Ranking nanobody variants against FabG1

The target is FabG1, a bacterial 3-oxoacyl-[acyl-carrier-protein] reductase of fatty acid synthesis. The site combines a largely hydrophobic, partly helical patch with neighbouring loops whose backbone is available for hydrogen bonding. The binder is a nanobody of 116 residues.

Target sequence: MNCAGIAPAVKTVGKDGAHPLAVFSKVVTVNLVGTFNMIRLAAEAMSRNAPEATGERGVLISTASVAAYDGQIGQAAYAASKGGVVGMTLPIARDLARSGIRNMTIAPGIFGTPMLFAMPQEVQDALAAGVPFPSRLGTPADYAKLVQQILTNEMLNGEVIRLDGAIRLAPK

Starting nanobody sequence: QLQLVESGGGLVQAGGSMRLSCAASGTLDVKFFGWHRQAPGKQRELVARIYDKITEYDDSVKGRFTISRDNTKNTVYLQMNSLKVEDTAVYYCAAAESIFESGFYWGQGTQVTVSS

Numbering is sequential along each chain and follows no antibody scheme. The binder's CDR2 loop lies over target Ala118 to Val123, CDR1 reaches target Ala9 and Met119, and CDR3 meets the target around Gly5, Tyr78 and Met115. All structures and binding outcomes here are computer predictions, and none is measured. Each round applies mutations to the parent sequence, meaning the best design so far.

Round 1 puts leucine in place of Thr27, a CDR1 residue that only grazes target Pro8, Ala9 and Val10. Computed binding is about the same, and the parent sequence stays. The leucine rests against target Asp16 and Pro20, so a new contact need not bring a gain.

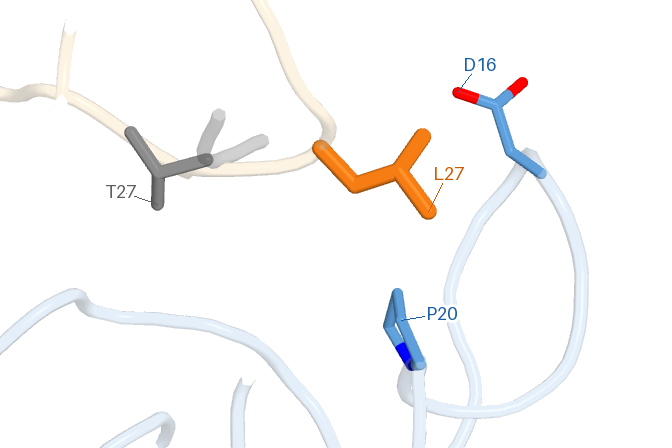
Leucine (orange) in place of Thr27 (gray) near target Asp16 and Pro20 (blue), with the old binder laid onto the new pose. These views use one predicted model apiece and draw its polar contacts as dashes; only those that persist from model to model count as bonds in the text.

Round 2 tries histidine in place of Tyr51 in CDR2, whose ring lies against target Met119, Pro120 and Val123. The variant is predicted to bind more weakly and is dropped. It has no reliable pose from which to read contacts, but a smaller, more polar ring probably suits these nonpolar residues less well.

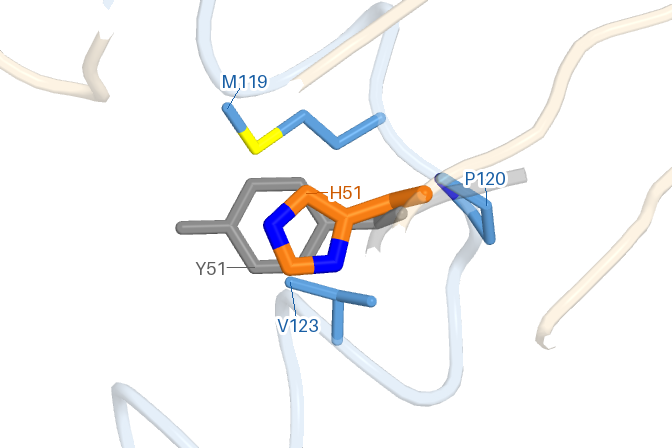
Histidine in place of Tyr51, with target Met119, Pro120 and Val123.

Round 3 puts arginine in place of Glu56, a CDR2 residue touching target Pro120. Computed binding goes down, so glutamate stays. The arginine's placement is uncertain, and a contact with proline does not explain why this longer, oppositely charged side chain fares worse.

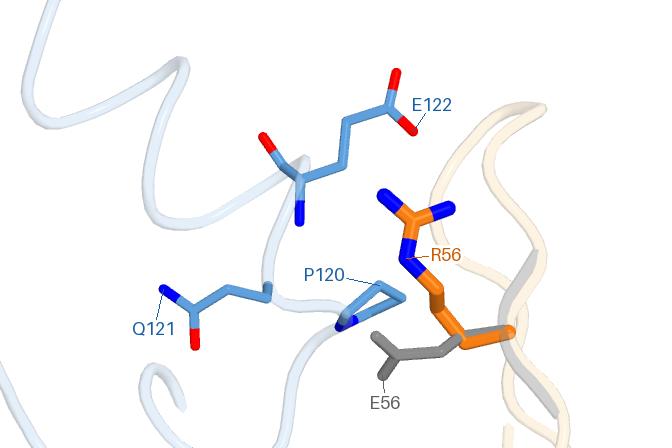
Arginine in place of Glu56, overlaid on the parent pose, with target Pro120, Gln121 and Glu122.

Round 4 combines isoleucine in place of Tyr51, methionine in place of Glu56 and asparagine in place of Ile99. The tyrosine and glutamate share target Pro120, while Ile99 in CDR3 nestles among target Ile110, Met115, Leu116, Met119 and Leu127. This combination is predicted to bind more weakly and is discarded. Its contacts are unresolved. A polar amide among hydrophobic side chains may be costly, though any of the mutations could contribute.

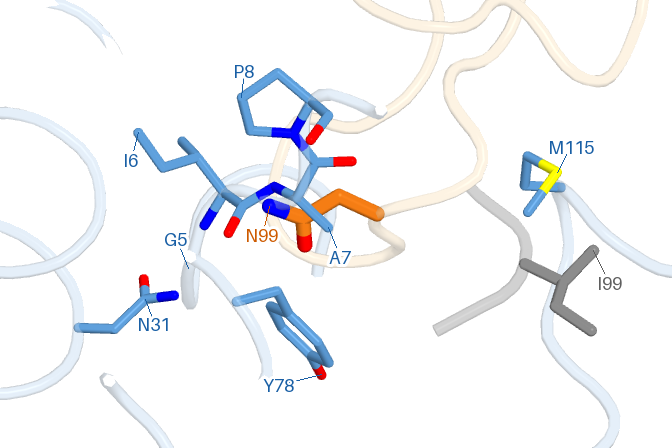
Asparagine in place of Ile99, overlaid on the parent pose, with target residues including Ile6, Tyr78 and Met115.

Round 5 tests valine in place of Ile99 alone, in the same hydrophobic cluster. Computed binding falls, and isoleucine is retained. No dependable pose emerges, but valine is just one carbon smaller, which suggests that filling this space matters.

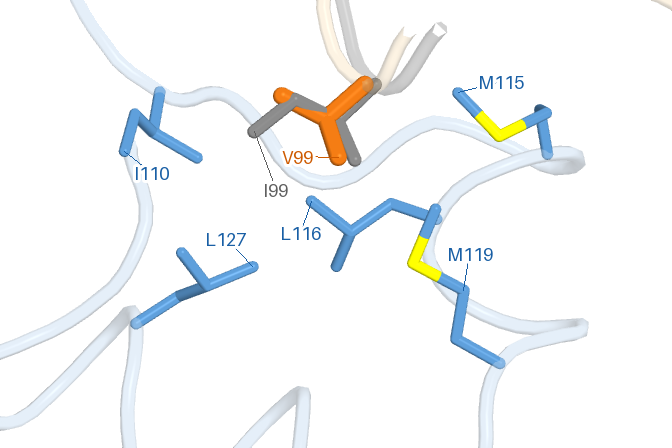
Valine in place of Ile99, with target Ile110, Met115, Leu116, Met119 and Leu127.

Round 6 brings leucine in place of Tyr51, leucine in place of Glu101 and glutamine in place of Ser102. In CDR3, Glu101 hydrogen bonds to target Tyr78 and the Gly5 backbone and forms a salt bridge with target Lys82, while Ser102 has no lasting partner. Weaker binding is predicted, and the parent sequence stands. The new geometry is unclear. Leucine cannot make the glutamate's polar bonds, but losing the tyrosine ring could also be responsible.

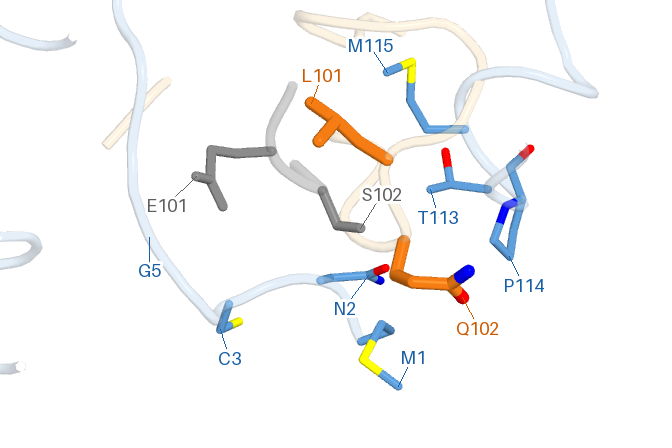
Leucine in place of Glu101 and glutamine in place of Ser102, overlaid on the parent pose, with target residues including Cys3, Gly5 and Met115.

Round 7 alters CDR3 with tryptophan in place of Glu97 and leucine in place of both Ile99 and Phe100. Glu97 touches target Pro8, and Phe100 leans on target Gln75, Tyr78 and Leu169. Computed binding goes down, and none is kept. Without a trustworthy pose, one can only infer that the bulky tryptophan or the reshaped hydrophobic side chains fit less well.

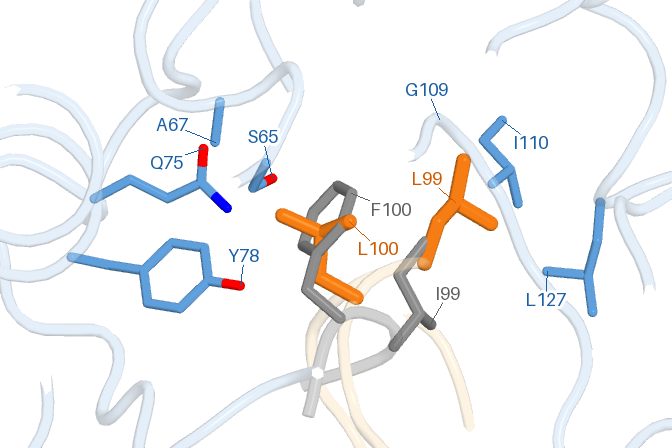
Leucine in place of both Ile99 and Phe100, with target residues including Gln75, Tyr78, Ile110 and Leu127.

Round 8 uses phenylalanine in place of Ile54, valine in place of Glu56 and leucine in place of Ser98. Ile54 in CDR2 contacts target Pro120, Glu122 and Val123, whereas Ser98 in CDR3 merely brushes target Ala7 and Met115. The variant is predicted to bind more weakly and is set aside. Its placement is uncertain, though crowding by the larger side chains is one possible cause.

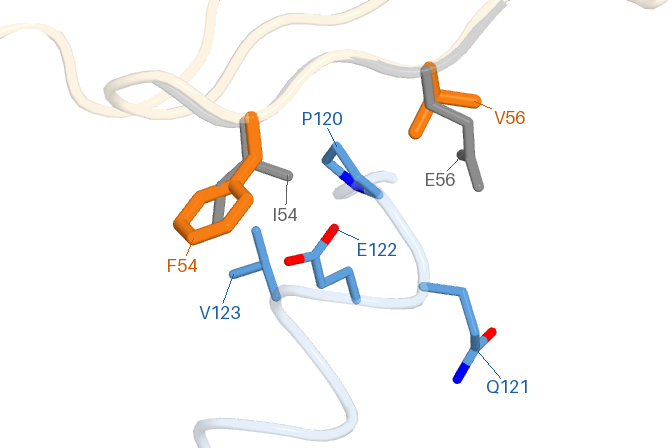
Phenylalanine in place of Ile54 and valine in place of Glu56, overlaid on the parent pose, with target Pro120 to Val123.

Round 9 puts tryptophan in place of Leu28, valine in place of Phe100 and threonine in place of Glu101. Leu28 in CDR1 skims target Ala9, Val10 and Asp16, and the other two both meet target Tyr78. Computed binding drops, leaving the parent sequence unchanged. The new contacts cannot be assigned, but the shorter CDR3 side chains may fall short of their partners, and threonine carries no charge.

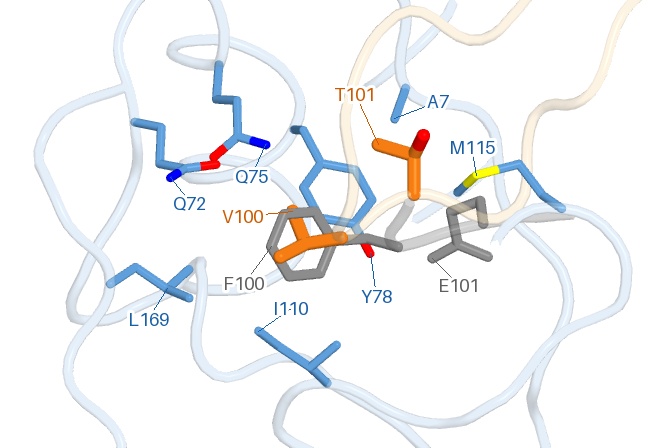
Valine in place of Phe100 and threonine in place of Glu101, with target residues including Ala7, Gln75, Tyr78 and Leu169.

Round 10 tries tyrosine in place of Phe32, a CDR1 residue lying against target Ala118, Met119 and Pro120. The variant is predicted to bind more tightly and becomes the parent sequence. Tyr32 contacts only target Met119, so the contacts do not explain the gain. Its hydroxyl may suit a partly exposed position while the ring still covers the methionine.

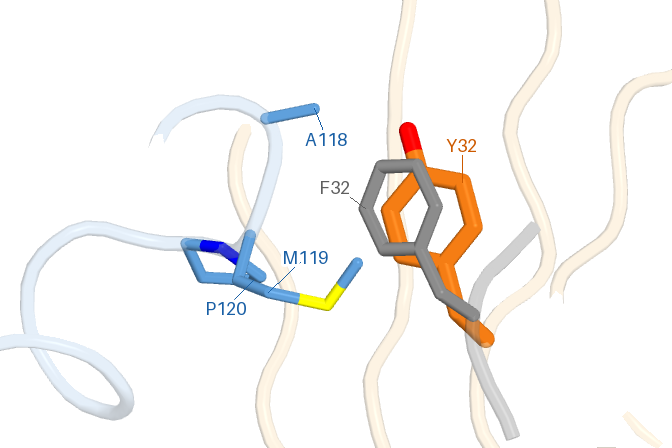
Tyrosine in place of Phe32, with target Ala118, Met119 and Pro120.

Round 11 combines leucine in place of Thr27, phenylalanine in place of Tyr51 and lysine in place of Phe104. Thr27 now grazes target Ala9, Tyr51 keeps its earlier partners, and Phe104 in CDR3 covers target Met115 and Ala118. Computed binding goes down sharply, and the set is rejected. No reliable pose results. Since Leu27 makes little difference in round 1, the likelier causes are a charge on a nonpolar surface, the missing tyrosine hydroxyl, or both.

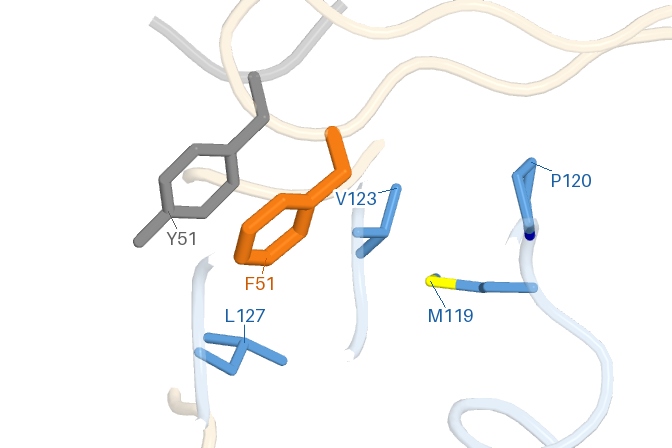
Phenylalanine in place of Tyr51, with target Met119, Pro120, Val123 and Leu127.

Round 12 brings isoleucine in place of Leu28, lysine in place of Arg49 and aspartate in place of Glu101. Leu28 just reaches target Asp16, Arg49 in CDR2 hydrogen bonds to the target Ala118 backbone, and Glu101 still engages target Gly5, Tyr78 and Lys82. Computed binding goes up, and all three enter the parent sequence. Ile28 rests on target Val10, and Lys49 preserves the backbone bond. Asp101 loses the glutamate's polar bonds and only brushes target Ala7 and Met115, while binder Phe100 leaves target Tyr78. The added CDR1 packing may help, but the contacts do not readily explain the gain.

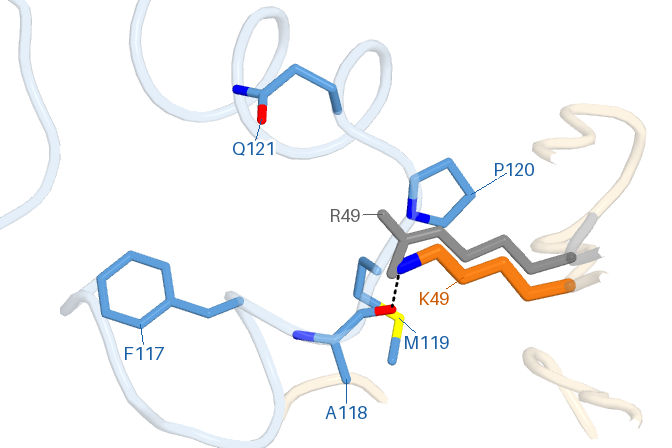
Lysine in place of Arg49, with target Phe117 to Gln121.

Round 13 tests threonine in place of Asp29, arginine in place of Tyr32 and isoleucine in place of Gly103. Asp29 in CDR1 lightly touches target Ala9 and Lys11, Tyr32 sits on target Met119, and Gly103 in CDR3 skims target Met115. This variant is predicted to bind far more weakly and is dropped. Its contacts are unknown. Losing the aromatic ring could hurt, as could a branched side chain where the loop may need glycine's flexibility.

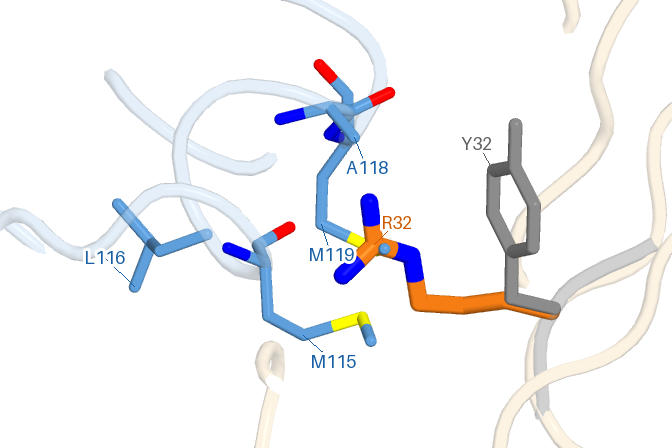
Arginine in place of Tyr32, overlaid on the parent pose, with target Met115, Leu116, Ala118 and Met119.

Round 14 puts arginine in place of Lys49, which bonds to the target Ala118 backbone and lies along target Met119 and Pro120. Computed binding holds about level, so lysine stays. Arginine makes the same contacts, and either long, positive donor apparently serves. The gain in round 12 therefore probably comes from Ile28, Asp101 or both.

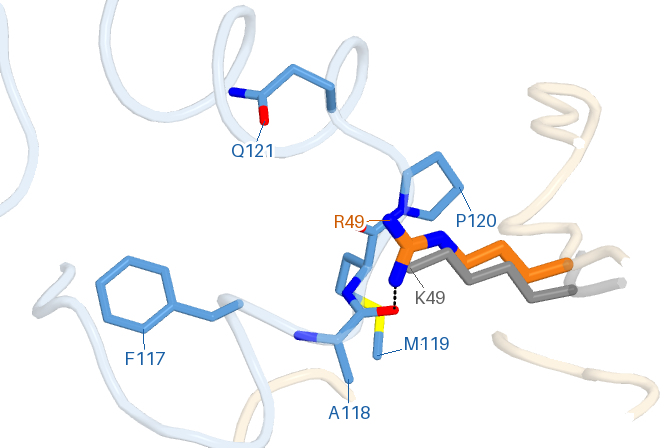
Arginine in place of Lys49, with target Phe117 to Gln121.

Round 15 uses valine in place of Ile54, aspartate in place of Glu56 and glutamate in place of Asp101. Both CDR2 residues touch target Pro120, Glu56 now also hydrogen bonds to the target Gln121 backbone, and Asp101 makes only glancing contact. Computed binding falls steeply, and the parent sequence is retained. The pose is unresolved. The shortened CDR2 side chains may no longer reach the target, but their effect cannot be separated from that of Glu101.

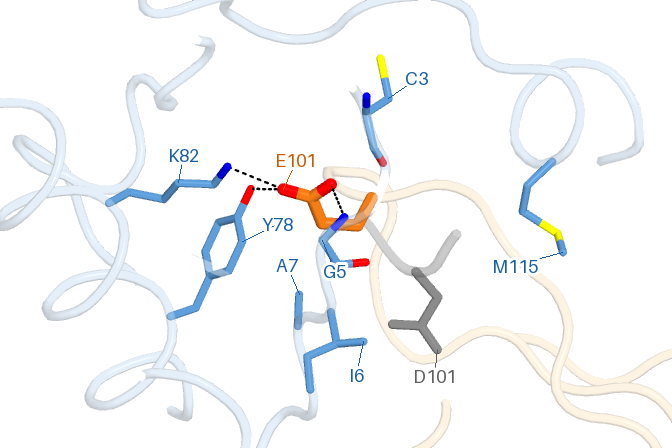
Glutamate in place of Asp101, with target residues including Gly5, Ala7, Tyr78 and Lys82.

Round 16 puts serine in place of Glu97, the CDR3 residue resting on target Pro8. The variant is predicted to bind more tightly and is carried forward. Ser97 contacts target Ala9 and hydrogen bonds to its backbone. Binder Thr27, Ile28 and Asp29 also settle against target Pro20, Pro8 and Ala9, respectively, suggesting that the smaller side chain lets CDR1 draw closer.

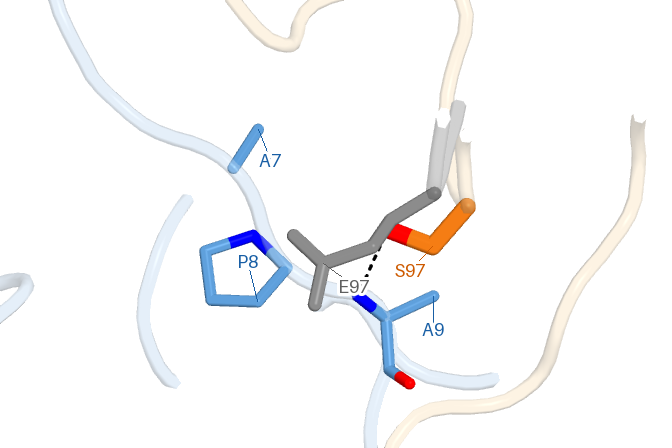
Serine in place of Glu97, with target Ala7, Pro8 and Ala9.

The best design overall comes from round 16 and differs from the start by Ile28, Tyr32, Lys49, Ser97 and Asp101. It is predicted to bind far more tightly than the starting nanobody, with moderate confidence in the modelled interface. In that model, binder Asp29, Asp101 and Ser102 hydrogen bond to the backbone of target Ala9, Ala7 and Gly5, respectively, and binder Phe100 again meets target Tyr78.

Final nanobody sequence: QLQLVESGGGLVQAGGSMRLSCAASGTIDVKYFGWHRQAPGKQRELVAKIYDKITEYDDSVKGRFTISRDNTKNTVYLQMNSLKVEDTAVYYCAAASSIFDSGFYWGQGTQVTVSS

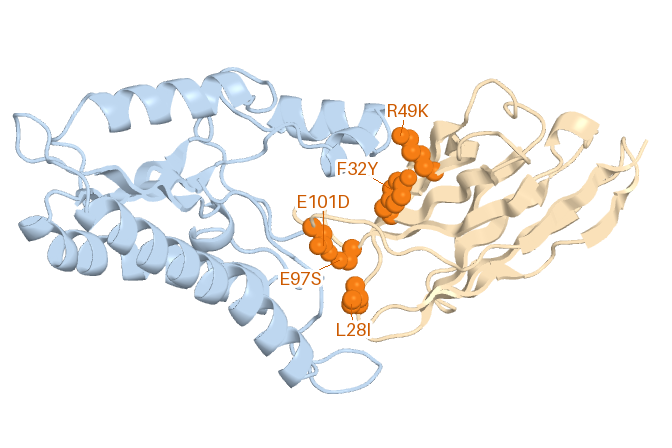
The final complex, with the target pale blue, the binder pale orange and side chains that differ from the start as orange spheres.

The predictions favor close hydrophobic cover for target Met115 to Val123, supplied by binder Tyr32, Tyr51, Ile54, Ile99 and Phe104, with Phe100 against target Tyr78. Single mutations support tyrosine at binder positions 32 and 51, isoleucine over valine at 99, glutamate over arginine at 56, and either lysine or arginine at 49. Along target Gly5 to Ala9, the predictions favor small polar side chains that bond to backbone, with direct evidence for binder Ser97 and only joint evidence for Asp101 and the nonpolar Ile28.

They argue against shrinking binder Tyr51 or Ile99 and against reversing the charge of Glu56. Less certainly, because these mutations come in groups, they also disfavor shortening binder Ile54 and Glu56, removing the ring of Phe100, and placing a positive charge at binder position 32 or 104.